# Nanobody substitutions against a LuxR-type protein

The target is an HTH luxR-type domain-containing protein from Streptomyces.

Target sequence: MAVVVQEHAPDFTALTDREREVLLLLATGEQNRRLARRLGIAERTVRAHTASIVRKLALTSRFEAAIVSHLYADDIRGARG

Starting nanobody, numbered sequentially rather than by an antibody scheme: EVQLVESGGGVVQPGGSLRLSCAASGFTSSIKAMYWYRQAAGIERELIASILQNGTTFYVDSVKGRFTISRDNSENTMYLQMNSLRAEDTGLYYCAANTRTYRGGRFRYYIYWGQGTLVTVSS

Predicted structure:
């Protein structure tokens, strides 16, 4: 049986500007080392931002965050905190 | 009518392989992402793999290196190749899909679920 559910987008205004940048890049599937290089920050800082994103959006993993990034990219870009 | 139909489940010995399929039909909006979830007895359904519209794939650590998700756009079918199966992989495997439509000046988001296909790994 197929079930149709309409979902609300997460509240992306809870994220900082830097967290939104990190979130958008998670959809690329790139490793943290490459993300850190692109953002000009330490790899551990990428992990910290990712953990904060997961917490703030009430997700269970970086895996879910990457999916949210891909699915809601336009909403993420439009959010202003 | 929108449908997701899983197939390919069965009984297999530890170390064996299975290939699951999910045939999507009736979708009028583009499918943004497709997923495999699994549910073991007495446990909540867990997301194990996804394939995004751009071809990017994600896996949970417990299946990484053993499972491969893929999608054949000509058949509108997603696959999960499961190798090196273990007893803990036993469960119902569900296909899911997200769509997005633009209507009334805003995006609307939907998730659709299949009925599940049973995988049993036992000696």
């Amino acid at each position: 049986m197929a079930v149709v559910v309409q979902e609300h987008a997460p509240d992306f205004t809870a994220l900082t500007d830097r967290e939104r940048e990190v979130l958008l890049l998670l959809a690329t599937g790139e490793q943290n080392r490459r993300l850190a290089r692109r953002l000009g920050i330490a790899e551990r800082t990428v992990r910290a931002h990712t953990a904060s994103i997961v917490r703030k959006l009430a997700l269970t993993s970086r895996f879910e965050a990457a999916i949210v990034s891909h699915l809601y990219a336009d909403d993420i870009r439009g959010a202003r905190g | 009518e929108v449908q997701l139909v899983e197939s390919g489940g069965g009984v297999v010995q530890p170390g064996g392989s299975l290939r699951l399929s999910c045939a999507a039909s009736g979708f009028t909006s583009s499918i943004k992402a497709m997923y495999w979830y699994r549910q073991a007895a007495g446990i909540e359904r867990e997301l194990i793999a996804s394939i995004l519209q751009n071809g990017t794939t994600f896996y949970v650590d417990s299946v990484k290196g053993r499972f491969t998700i893929s999608r054949d756009n000509s058949e509108n079918t997603m696959y999960l190749q499961m190798n090196s199966l273990r007893a803990e992989d036993t469960g119902l495997y569900y296909c899911a899909a997200n769509t997005r439509t633009y209507r009334g000046g805003r995006f609307r988001y939907y998730i659709y679920w299949g009925q599940g296909t049973l995988v049993t790994v036992s000696s």

Every structure and binding outcome here is a computed prediction, not a measurement.

## 1. Mutant Y112I

Is this binder improved by Y112I, in CDR3?

Result: It appears not; predicted binding hardly changes.

The binder's Tyr112 only grazes target Val3, and isoleucine grazes Val3 and Val4. One marginal contact replaces another, and the starting design remains the baseline.

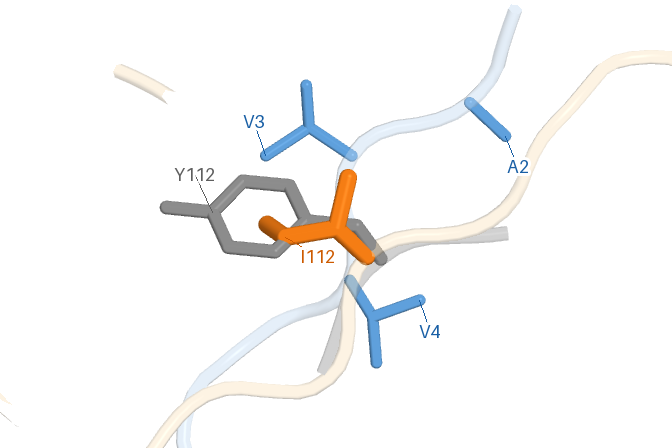
Y112I near target Ala2, Val3 and Val4, with the old side chain gray, the new one orange and target residues blue. These views use one predicted model apiece and draw its polar contacts as dashes; some don't hold up in repeat predictions, and the text doesn't count them.

## 2. Mutant L52H, F58M

True or false: L52H with F58M, both in CDR2, strengthens binding to the target.

Result: False; predicted binding gets weaker.

In the baseline, Leu52 rests against target His70, while Phe58 covers target Gly29, Phe63 and Ala66. The mutant cannot be placed reliably, so its contacts cannot tell us which substitution hurts.

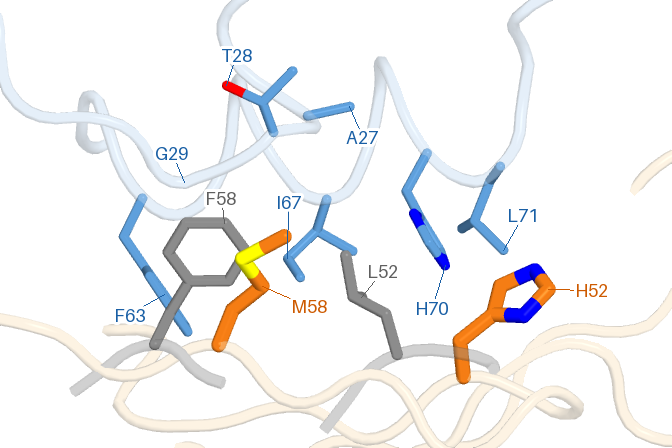
L52H and F58M near target Gly29, Phe63 and His70.

## 3. Mutant Q53S

Is the Q53S variant, in CDR2, worth pursuing for binding?

Result: Yes, it is predicted to bind far better.

Gln53 scarcely reaches target His70, whereas serine hydrogen-bonds to it through both backbone and side chain. The shorter side chain probably fits a polar group closer to the histidine. Elsewhere, binder Val2 gains a backbone hydrogen bond with target Ala2, and binder Asn98 and Tyr109 engage target Glu7. Q53S joins the baseline.

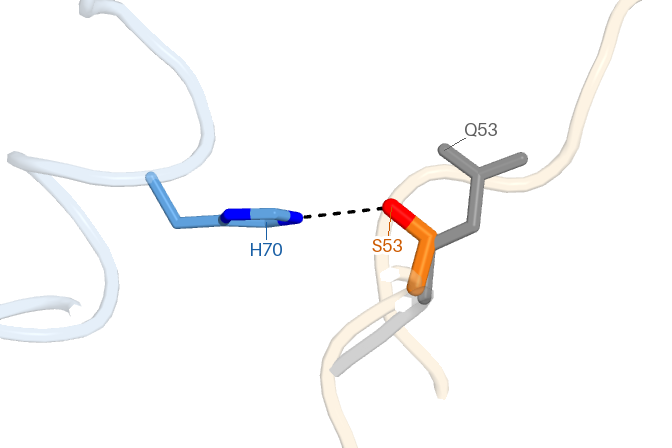
Q53S beside target His70.

## 4. Mutant I111R

Does I111R, in CDR3, improve this binder?

Result: It appears so; modelled binding is stronger.

Arginine keeps isoleucine's backbone hydrogen bond with target Val5 and its packing against target Glu7. Its positive tip adds a salt bridge to that glutamate, the likely source of the gain. I111R is carried forward.

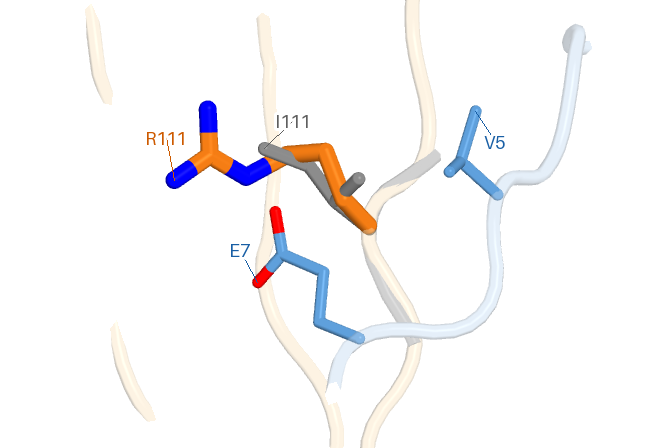
I111R with target Val5 and Glu7.

## 5. Mutant Y109L

True or false: Y109L, in CDR3, strengthens binding.

Result: False; computed binding becomes far weaker.

Tyr109 pairs its backbone with target Glu7, lies against Glu7 and Tyr72, and hydrogen-bonds to Asp75. Leucine offers only packing, against target Leu71 and Tyr72. Binder Arg100 gains a salt bridge to Asp75, but binder Glu1, Val2 and Asn98 lose contacts. Tyrosine seems to tie the target's N-terminal segment to its helix.

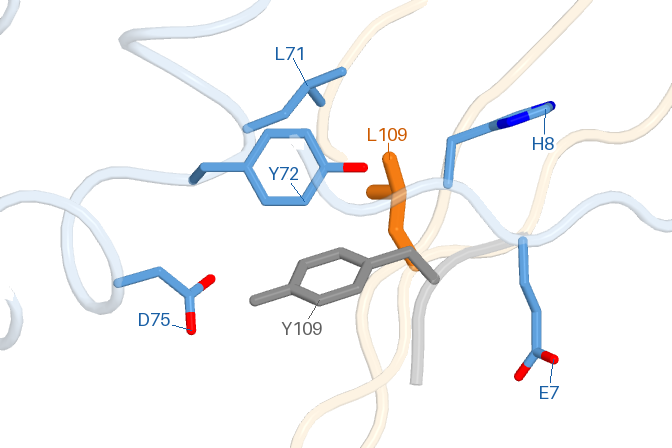
Y109L among target Glu7, Leu71, Tyr72 and Asp75.

## 6. Mutant S50N, Y112E

Is the variant combining S50N in CDR2 with Y112E in CDR3 worth pursuing?

Result: No, it is expected to bind far worse.

Asn50 adds target Ile67 to serine's contact with Phe63. However, Tyr112 now lies against target Ala2 and Val4 in the baseline, and glutamate finds no lasting partner. Binder Val2 and Trp113 also lose backbone hydrogen bonds. A charge may disrupt this nonpolar stretch, though neither substitution is tested alone.

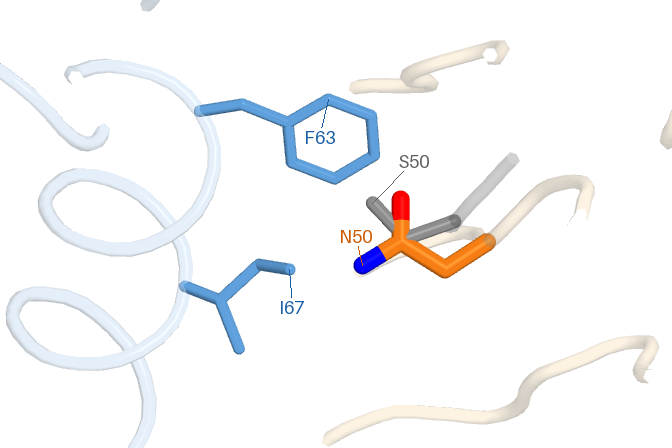
S50N with target Phe63 and Ile67.

## 7. Mutant S53R

Is this binder improved by S53R?

Result: It appears not; predicted binding worsens.

Arginine gives up serine's hydrogen bonds to target His70 and merely brushes it. Binder Asn54 loses its bond to the target's Ala27 backbone, and binder Glu1 and Val2 lose contacts too. Like glutamine, arginine may be too long here.

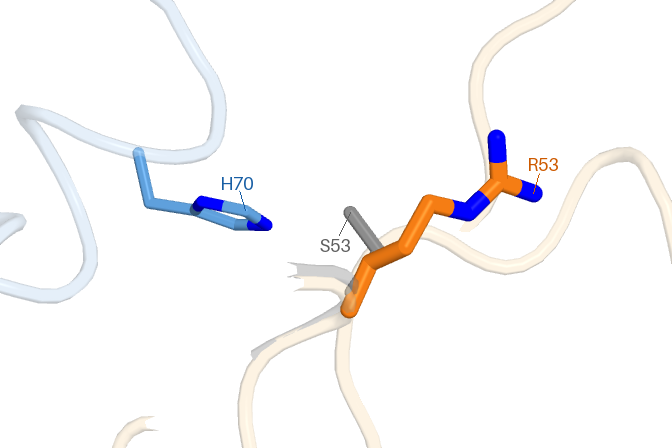
S53R beside target His70.

## 8. Mutant S53H, N98W

True or false: S53H together with N98W, in CDR3, strengthens binding.

Result: False; modelled binding is far weaker.

In the baseline, Ser53 bonds to target His70, while Asn98 bonds to target Glu7 and touches Leu71. Bulky rings could crowd either site, but without a trustworthy model of the complex, that remains a guess.

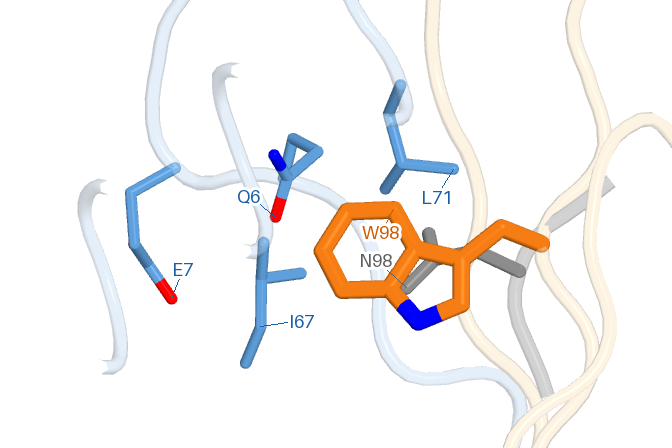
N98W near target Glu7, Ile67 and Leu71.

## 9. Mutant S50T, N54T

Is the CDR2 variant with S50T and N54T worth pursuing?

Result: Yes, it is predicted to bind better.

Thr50, a methyl group larger than serine, reaches target Ile67 as well as Phe63. Thr54 loses asparagine's hydrogen bond to target Ala27 and most of its contact with His70, and binder Ser53 loses its backbone bond to His70. With such losses, the contacts do not clearly explain the gain. Both substitutions enter the baseline.

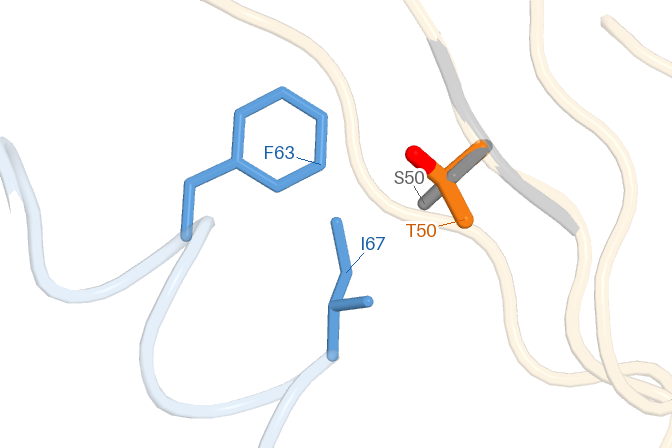
S50T with target Phe63 and Ile67.

## 10. Mutant R100Q

Does R100Q, in CDR3, improve this binder?

Result: It appears not; computed binding stays about the same.

A salt bridge with target Asp74 becomes a hydrogen bond, and binder Lys32 gains packing against target His70. A neutral polar partner apparently suffices. The baseline keeps Arg100.

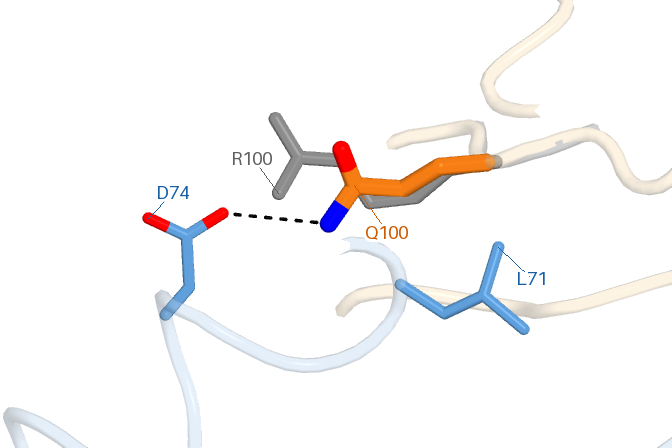
R100Q near target Leu71 and Asp74.

## 11. Mutant F58E

True or false: F58E strengthens binding to the target.

Result: False; binding is expected to weaken.

The binder's phenylalanine spans target Gly29, Phe63 and Ala66, while glutamate reaches only Phe63. A carboxylate is costly to strip of water, and this nonpolar patch probably offers little in return.

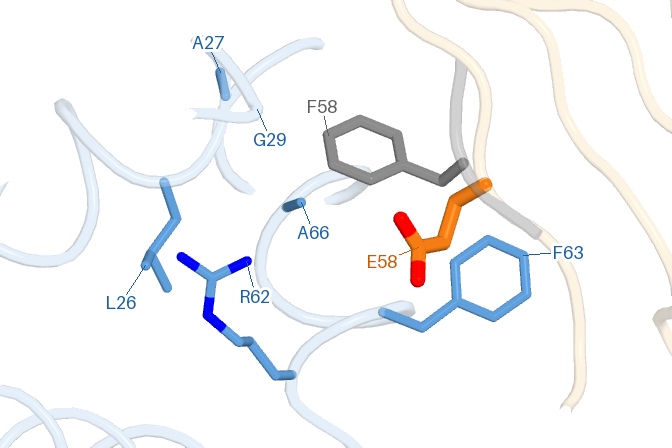
F58E facing target Gly29, Phe63 and Ala66.

## 12. Mutant N98R

Is the N98R variant worth pursuing for binding?

Result: No, its predicted binding is far worse.

Arginine replaces asparagine's hydrogen bond to target Glu7 with a salt bridge and still touches target Leu71, as binder Lys32 and Tyr109 now do too. These contacts do not explain the loss. Crowding is possible, since binder Arg111 already engages Glu7.

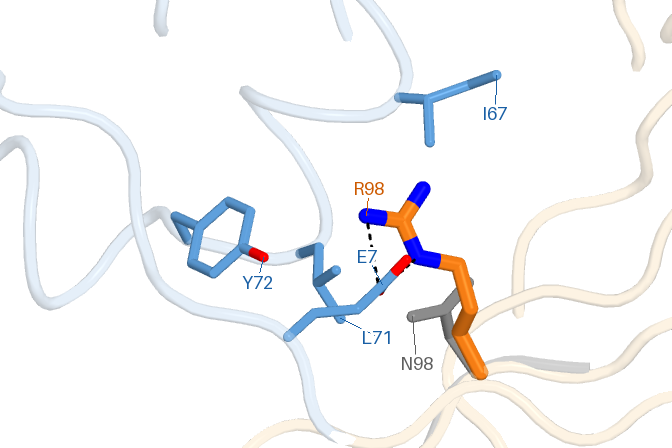
N98R near target Glu7 and Leu71.

## 13. Mutant Y109F, R111H

Is this binder improved by Y109F with R111H?

Result: It appears not; modelled binding worsens sharply.

Phe109 touches target Leu71 and Tyr72 but loses tyrosine's bonds to Glu7 and Asp75. His111 only skims target Val3 and Val4, without arginine's salt bridge or backbone bond. Together, the substitutions seem to loosen CDR3 from the target's strand.

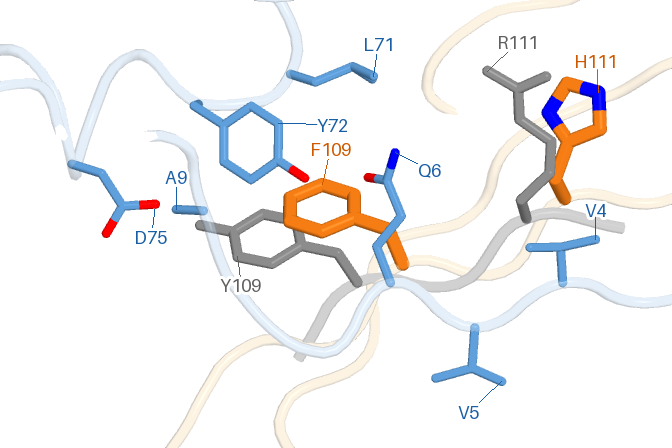
Y109F and R111H near target Val4, Val5, Tyr72 and Asp75.

## 14. Mutant L52N

True or false: L52N strengthens binding.

Result: False; predicted binding gets much weaker.

Asparagine meets target His70 as leucine does, but the binder shifts. Its Val2, Lys32 and Tyr35 lose contacts with target Ala2, His70 and Ile67, respectively, while its Lys32, Thr56 and Phe58 form new ones. Nonpolar leucine may help seat the whole interface.

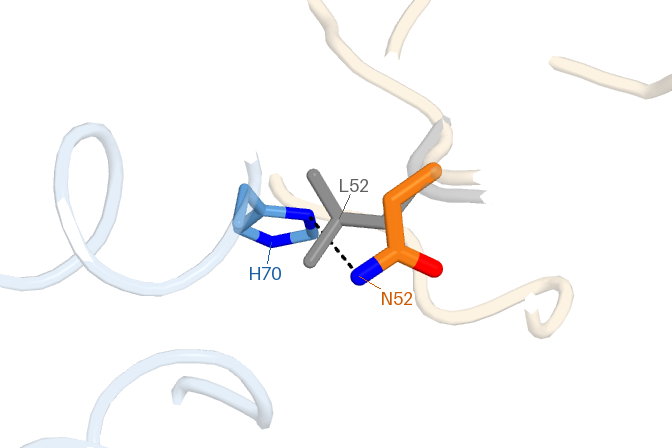
L52N beside target His70, with the old binder laid onto the new pose.

## 15. Mutant T50S, F58L

Is the variant with T50S and F58L worth pursuing?

Result: Not for binding; the prediction is essentially unchanged.

Both positions still touch target Phe63, but Ser50 lets go of target Ile67, and Leu58 of Gly29 and Ala66. Since Glu58 loses the same contacts as Leu58 and fares poorly, nonpolar character may matter more than reach there. The baseline keeps Thr50 and Phe58.

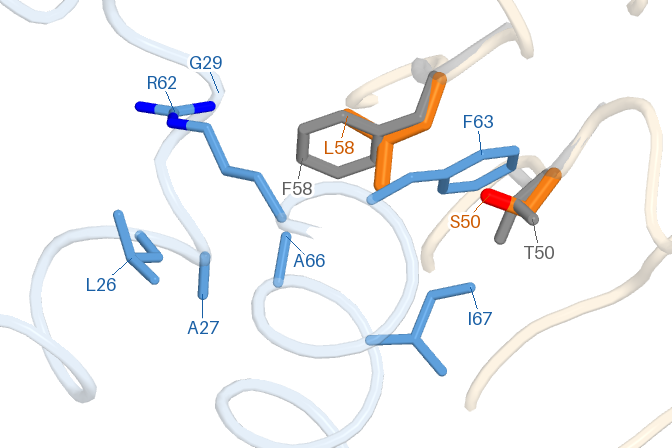
T50S and F58L near target Gly29, Phe63, Ala66 and Ile67.

## 16. Mutant Y109F, Y112R

Does Y109F with Y112R improve this binder?

Result: It appears not; computed binding is far worse.

Phe109 keeps the backbone bond with target Glu7 but has no hydroxyl to offer Asp75. Arg112 holds target Val4 but loses Ala2, as does binder Val2. Either substitution could be responsible.

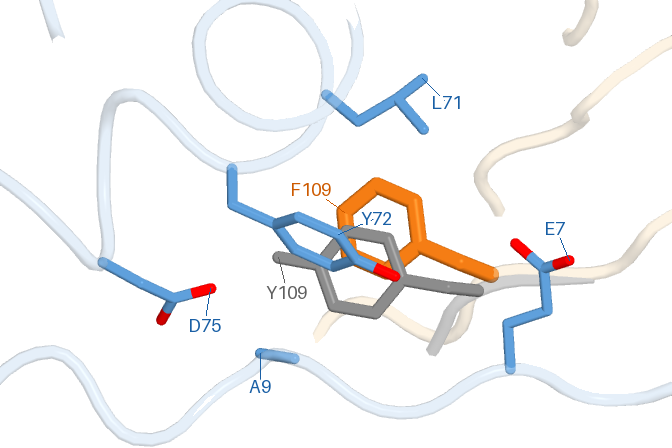
Y109F among target Glu7, Leu71, Tyr72 and Asp75.

## 17. Mutant Y109K, R111V

True or false: Y109K with R111V strengthens binding.

Result: False; predicted binding falls steeply.

Both positions keep their backbone bonds. Lys109 bonds to the target's Leu71 backbone and touches Leu71 and Tyr72, but misses Asp75, while Val111 cannot form a salt bridge with target Glu7. Backbone pairing alone seems insufficient.

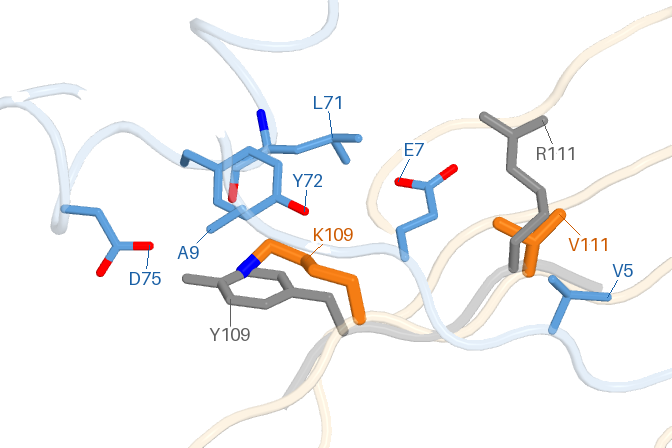
Y109K and R111V near target Val5, Glu7, Leu71 and Asp75.

## What this target wants

The best design carries S50T, Q53S, N54T and I111R. It is predicted to bind far better than the start, with a confidently modelled interface.

Final sequence: EVQLVESGGGVVQPGGSLRLSCAASGFTSSIKAMYWYRQAAGIERELIATILSTGTTFYVDSVKGRFTISRDNSENTMYLQMNSLRAEDTGLYYCAANTRTYRGGRFRYYRYWGQGTLVTVSS

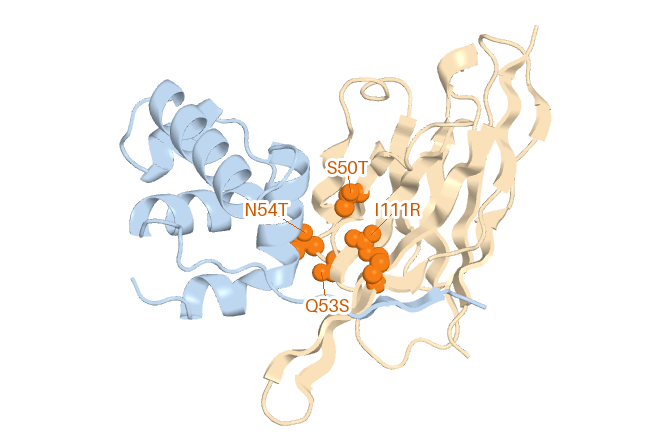
The final complex, with the target pale blue, the binder pale orange and the substituted side chains as orange spheres.

The predictions favor backbone pairing with the target's N-terminal segment, through binder Val2, Tyr109, Arg111 and Trp113. They prefer arginine at 111 for target Glu7, and tyrosine at 109 to span target Glu7, Tyr72 and Asp75.

Against the target's helical surface, they favor nonpolar binder residues at 52 and 58, facing His70 and Phe63, and a small hydrogen-bonding serine at 53. Threonines at 50 and 54 help as a pair, while position 100 accepts arginine or glutamine.

They disfavor long side chains at binder positions 53 and 98, polar replacements for Leu52, glutamate at 58, and replacing Tyr109. Charge at 112 is also suspect, though it appears only in double mutants.